Side-chain substitutions in a minibinder against a Bacillales threonine transporter

The target was a threonine transporter from Bacillales: MNTNKNDKEHITFNTPFELGLRALTILSAISPSSLDVQRLLFYDYLIIYSSDIKNGPPSIHPHTPHRSGGLIIRRKILQEGLNIMYSKSLLDIVYDHNGITYKSSELTLPFLKLINSNYLTRLQVNTKWITEQFSAYSNDELKNYIDSNLVKWGGEFDYEYLIRGEEKE

The starting minibinder was: MKIFTDEEYKEMAKEILIDLSESILKKNGIENPYTEEELEKMTREEVLEFFEMAFNEAIKYLRKRLQ

Predicted starting complex, target first:
């Protein structure tokens, strides 16, 4: 029960710099709009595991029995990644009475153009597909979409892990 | 659907970070300080440090273009 192997594997692709980079691709794709952290978290999950979606492009990261841990991605780690990118002027923060949102800065796209890798290219392709498919969804609609499909997409989730980790922790 | 072992998963993550780092350095005309053999032997923490260095070098390049 207390063997927390999934948390260690969750971090494997999800350090603050890695999440920050993927967030920049999302923000670039939806420019000049802004997104809150919850939307960024949901988009990141859908982008890296896009093959779970009907007609979705090939997933970026390998499918593992622990990909529900990716959905449990700590909002705090993503916020840390966003703060790092902000400190480097790679995104802008929008403050209003409804909360904090993030958008691309003048440096976002020029920075991404300095990276010539197959990984980034595939990430950008999937990002375009996901953001277009879900552009009309509210945050609540997107949450409900993800929630209603978690068991199906996880397939062979350990139900004990799901009950222990996702609802109360 | 293929199930990856923990070691395969960690190795793929490392390879992605190395590829990203090398592409950044190459695109910016910065000589890679490590050989392929050295990169293969890096721990995950060392690969993360390499990635952060490459990331910061690209930012330095952008800032110079803005001055």
């Amino acid at each position: 029960m207390n063997t927390n192997k999934n948390d260690k594997e969750h971090i494997t692709f999800n350090t603050p710099f890695e999440l920050g980079l993927r967030a920049l691709t999302i923000l670039s794709a939806i420019s000049p709009s802004s997104l809150d952290v919850q939307r960024l978290l949901f988009y990141d999950y859908l982008i890296i595991y896009s093959s779970d979606i009907k007609n979705g492009p090939p997933s970026i990261h390998p499918h593992t029995p622990h990909r529900s841990g990716g959905l449990i991605i700590r909002r705090k780690i993503l916020q840390e990644g966003l703060n790092i990118m902000y400190s480097k002027s790679l995104l802008d923060i929008v403050y209003d009475h409804n909360g904090i949102t993030y958008k691309s800065s003048e440096l976002t796209l020029p920075f991404l153009k300095l990276i010539n890798s197959n990984y980034l290219t595939r990430l950008q392709v999937n990002t375009k597909w996901i953001t277009e498919q879900f552009s009309a969804y509210s945050n609540d609609e997107l949450k409900n979409y993800i929630d209603s499909n978690l068991v199906k997409w996880g397939g062979e989730f350990d139900y004990e892990y799901l009950i222990r980790g996702e609802e109360k922790e | 659907m293929k199930i990856f072992t923990d070691e395969e998963y960690k190795e793929m993550a490392k390879e992605i970070l190395i590829d990203l780092s090398e592409s950044i350095l190459k695109k910016n005309g910065i000589e890679n300080p490590y050989t392929e053999e050295e990169l293969e032997k890096m721990t995950r923490e060392e690969v993360l440090e390499f990635f952060e260095m490459a990331f910061n070098e690209a930012i330095k390049y952008l800032r110079k273009r803005l001055q």

Nothing here was measured; all structures and outcomes were computed predictions.

1. Following L62R in the binder, the complex was predicted to be far less stable. L62, on helix 3, had rested against target P110, F111 and L114; arginine kept P110 and L114 but lost F111. A charged group was probably a poor match for this nonpolar patch. The starting design remained the running best.

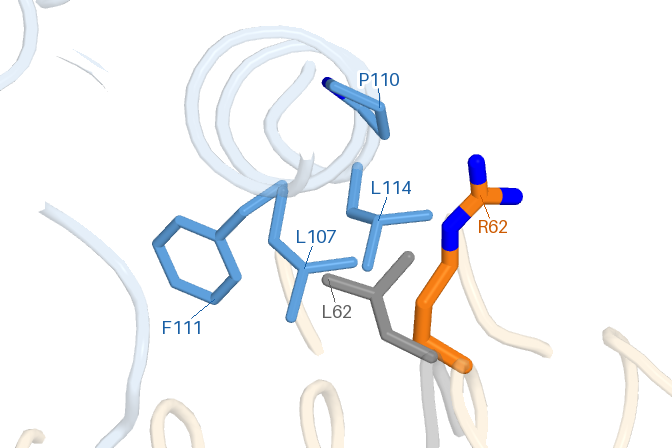
Binder L62R, with the old side chain in gray, the new one in orange, and target L107, P110, F111 and L114 in blue. Only one of the repeated predictions is pictured each time, with dashes for its possible hydrogen bonds; only those that persist from model to model count as bonds in the text.

2. Within the binder, K27A left predicted affinity about the same. Alanine on helix 1 still touched target L114, as lysine had, although contacts of binder M1 with target H63 and binder N28 with target L114 disappeared. The lysine's length and charge seemed to add little, and the substitution was not kept.

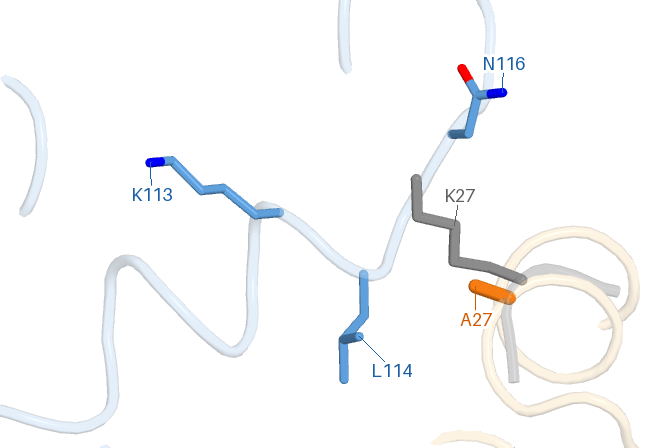
Binder K27A beside target K113, L114 and N116.

3. Given E52D, predicted binding dropped. The shorter acid on binder helix 3 still met target F17 and formed a salt bridge with target K88, while binder D19 gained a hydrogen bond to target S117. However, binder F55 lost contact with target F17, and the new polar interactions may not have repaid that lost packing. The running best stood.

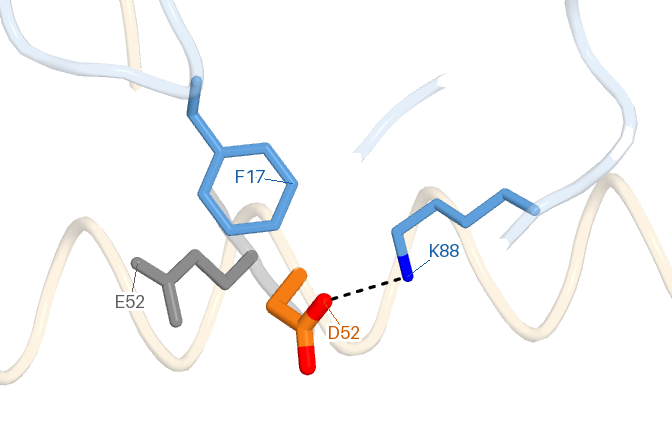
Binder E52D with target F17 and K88.

4. Following F4L, the modelled complex was about equally stable. Both side chains, in the binder's N-terminal loop, lay against target P62, suggesting that this contact did not require an aromatic ring. F4 was retained.

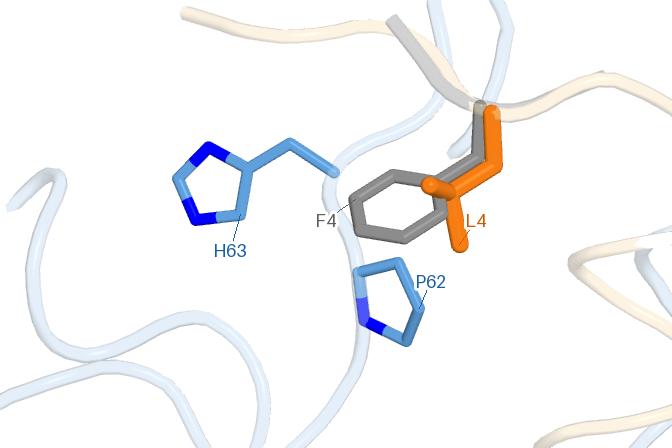
Binder F4L near target P62 and H63.

5. The S23F substitution decreased the binder's predicted affinity. Serine on helix 1 had touched the target loop at N116 and S117, and phenylalanine reached I115 as well. The added contact did not explain the decline, though a bulky nonpolar ring may have been ill suited to this largely polar stretch. S23 stayed.

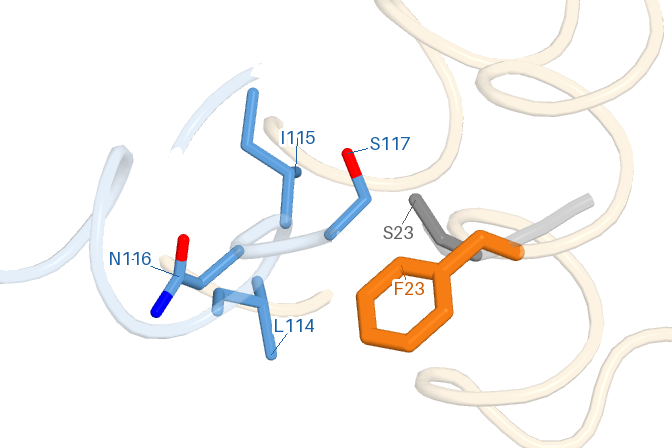
Binder S23F alongside target L114, I115, N116 and S117.

6. With F55M, predicted binding rose. On binder helix 3, phenylalanine had contacted target F17, L21, M85, K88, L90 and F111, of which methionine kept M85, K88 and F111. Elsewhere, binder D19 and S23 gained hydrogen bonds to target S117 and the N116 backbone, respectively, and binder E52 formed a salt bridge with target K88. Binder N28 parted from target L114, and binder I59 from target F111. The flexible methionine may have let the helices settle more favorably despite touching less itself. This candidate became the running best.

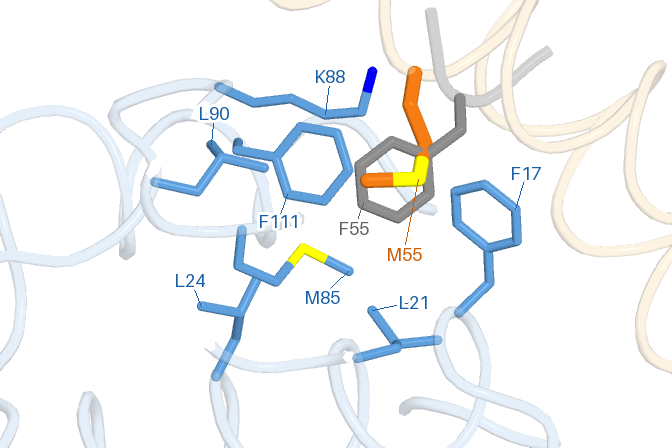
Binder F55M among target F17, L21, L24, M85, K88, L90 and F111.

7. Following M55Q, the complex was computed to be far less stable. Glutamine kept target F111 but lost M85 and K88, and binder S23 lost its hydrogen bond to the target backbone, although binder N28 and I59 regained their earlier contacts. Since glutamine resembles methionine in size, the likely cost was placing a polar amide in a hydrophobic site. M55 was carried forward.

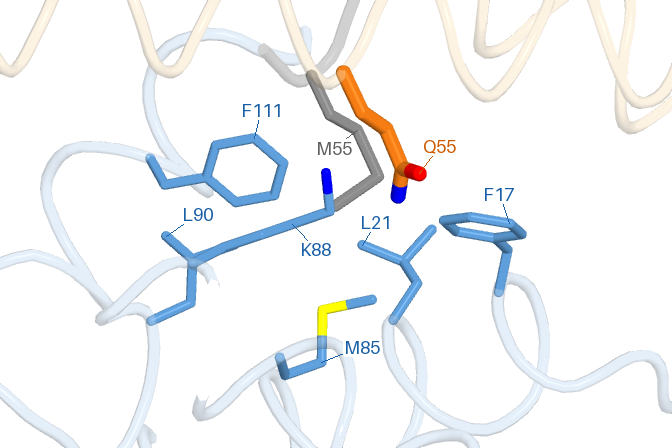
Binder M55Q among target F17, L21, M85, K88, L90 and F111.

8. Within the binder, N28D did not appreciably alter predicted affinity. Either residue on helix 1 only grazed target L114, so the new charge probably had little to act on. Binder I24 picked up target F111, while binder L66 lost target L107. The running best was unchanged.

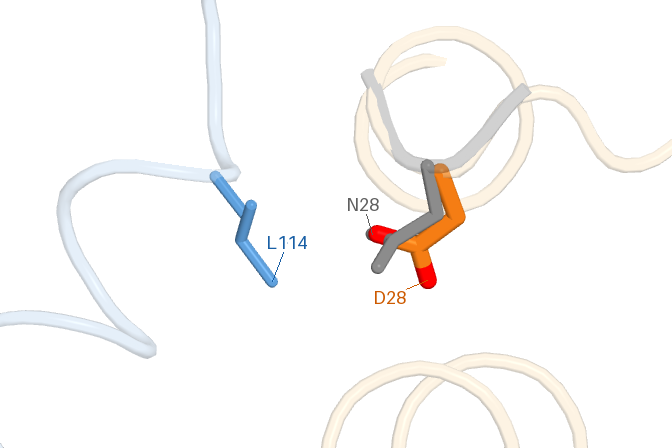
Binder N28D near target L114.

9. Given R44Y, modelled binding strengthened. R44, on binder helix 3, had formed a salt bridge with target E18 in the starting design, but in the running best it merely brushed target I11, T12 and T15. Tyrosine lay against target T12 and T15 and made hydrogen bonds to E18 and the backbone of F13. Its rigid ring plausibly supplied packing while holding the hydroxyl near these polar partners. R44Y joined F55M in the running best.

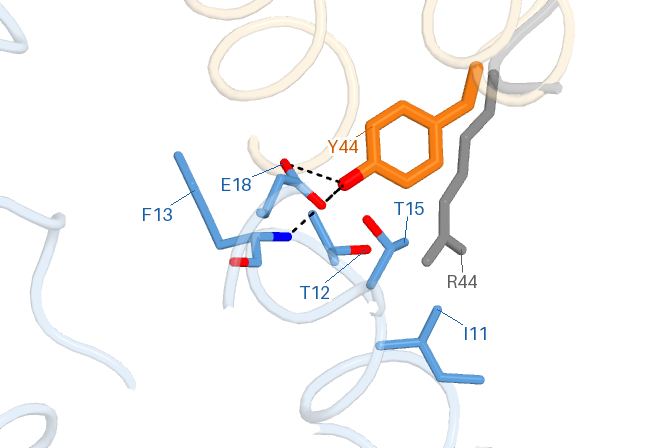
Binder R44Y with target I11, T12, F13, T15 and E18.

10. After K10I, the predicted stability of the complex was much the same. Lysine and isoleucine alike made only glancing contact with target T12, so this position on binder helix 1 seemed too peripheral for the change to matter. The candidate was set aside.

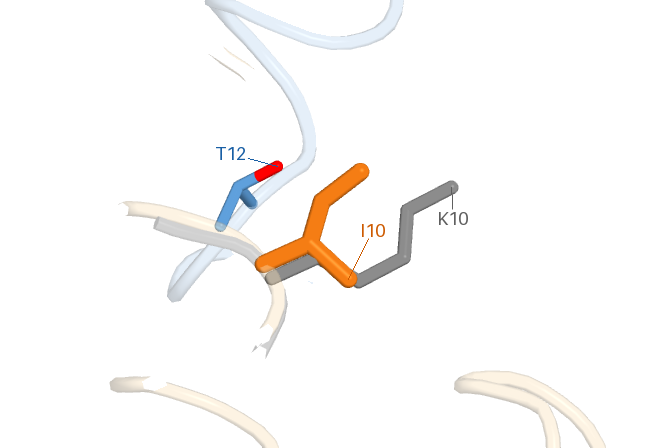
Binder K10I near target T12.

11. The N28F substitution left the binder's expected affinity essentially unaltered. Phenylalanine leaned on target L114, which asparagine had scarcely reached, but binder D6 also came close to the similarly charged target E9. The effects may have cancelled, or both may have been small. N28 stayed.

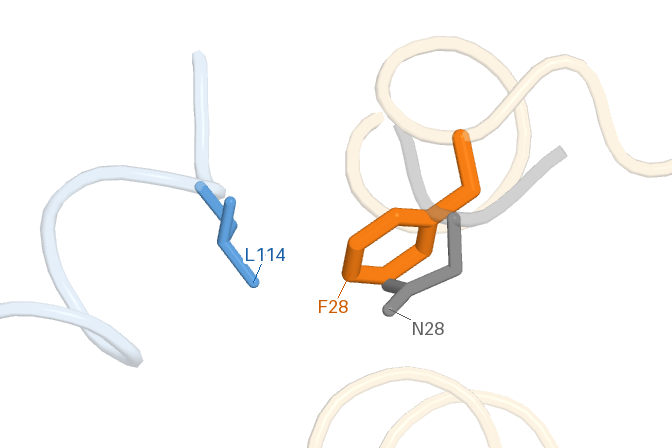
Binder N28F beside target L114.

12. With L20I, computed binding rose. This residue on binder helix 1 exchanged its contact with target Y119 for one with target I115, and binder M55 gained packing against target F17 and K88. Isoleucine is as large as leucine but branches nearer the backbone, so the benefit probably came from shape. The running best now carried L20I, R44Y and F55M.

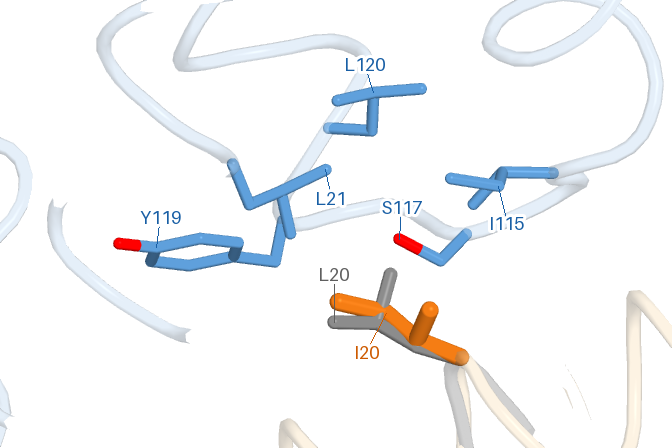
Binder L20I among target L21, I115, S117, Y119 and L120.

13. Following F4Y, the complex was predicted to be about as stable as before. Tyrosine in the binder's loop rested on target P62, as phenylalanine and leucine had, and its hydroxyl found no partner on the target. Any of these side chains apparently covered the proline adequately. F4 was kept.

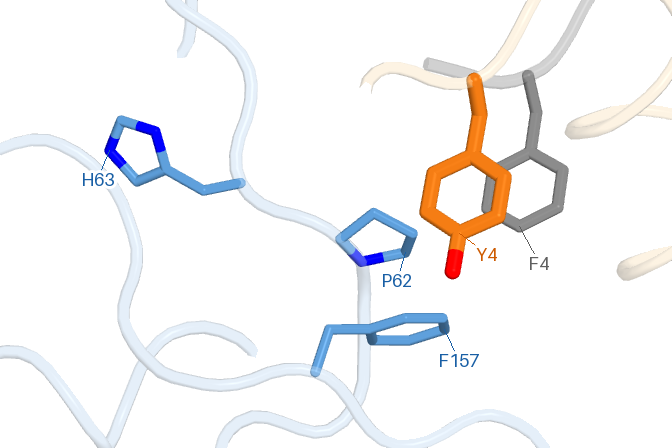
Binder F4Y with target P62, H63 and F157.

14. Within the binder, L48F greatly decreased predicted affinity. Both residues on helix 3 touched target T15 and F17, but other contacts shifted. Target K88 lost its salt bridge with binder E52 and its packing with binder M55, and binder I24 lost target F111, although binder R63 gained a hydrogen bond to the target K88 backbone. The larger ring may have wedged the helix out of position. The running best kept L48.

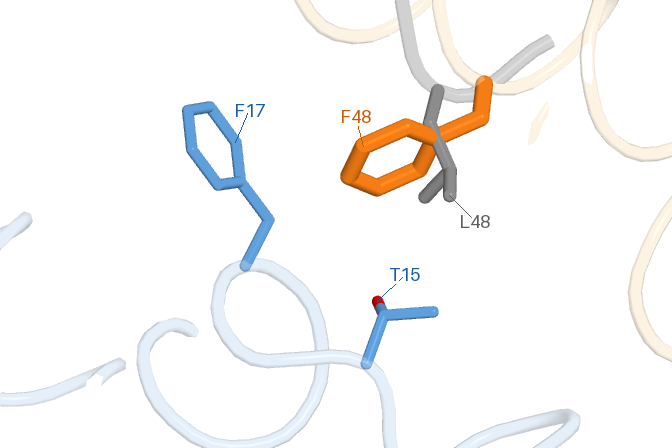
Binder L48F against target T15 and F17.

15. Given M1Y, predicted binding stayed roughly level. Neither residue at the binder's N terminus held a lasting contact with the target, which probably explained the indifference. Binder M12 gained contact with target F13 without evident benefit, and the substitution was not adopted.

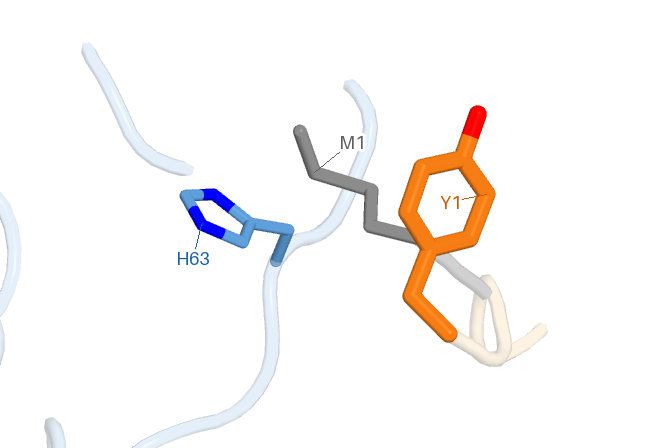
Binder M1Y shown with target H63.

16. Following I24Y, the modelled complex was less stable. Isoleucine on binder helix 1 had sat against target F111 and I115; tyrosine kept both, reached L114 and made a hydrogen bond to the F111 backbone. Binder Y9, M12 and I59 also gained contacts, whereas binder L48 lost target F17. The contacts gave no clear explanation, though accommodating the larger ring may have strained the fit. I24 was retained.

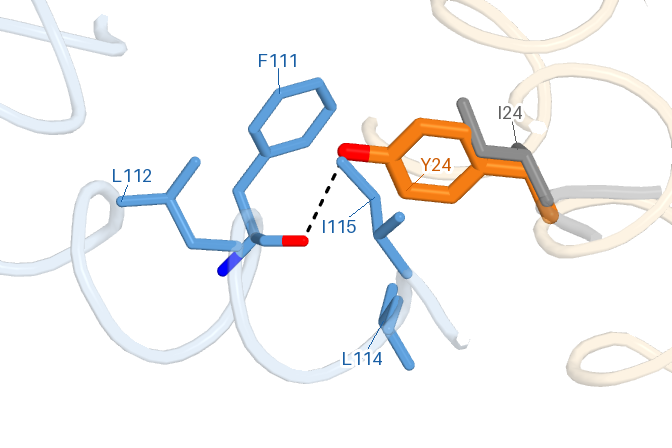
Binder I24Y with target F111, L112, L114 and I115.

The best design overall was candidate 12, which combined L20I, R44Y and F55M and was predicted to bind far better than the start, with a confidently modelled interface. Its sequence was: MKIFTDEEYKEMAKEILIDISESILKKNGIENPYTEEELEKMTYEEVLEFFEMAMNEAIKYLRKRLQ

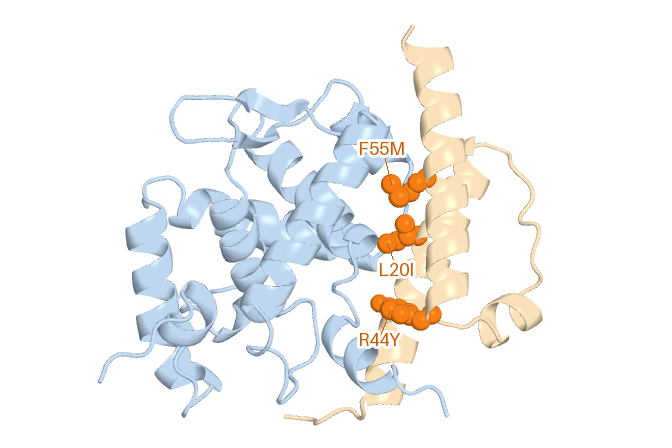
The whole final complex, with the target in pale blue, the binder in pale orange, and the substituted binder side chains I20, Y44 and M55 as orange spheres.

Taken together, the predictions favored a binder that laid closely fitting hydrophobic side chains across target F17, M85, F111, L114 and I115. On binder helix 1 this meant isoleucine at 20 and 24; on helix 3 it meant leucine at 48, flexible methionine at 55 and leucine at 62. Binder Y9, I16, F51 and I59 added packing but were never varied. Around this core, the predictions favored polar groups of the right reach: a small serine at binder position 23 for the target N116 backbone, tyrosine at 44 for target E18 and the F13 backbone, and glutamate rather than aspartate at 52, beside target F17 and K88.

The substitutions tried at binder positions 1, 4, 10, 27 and 28 made little predicted difference. The changes most strongly disfavored were a polar amide at 55, a charge at 62 and an aromatic ring at 48, followed by large rings at 23 and 24 and the shorter acid at 52, even though those last three side chains made additional contacts.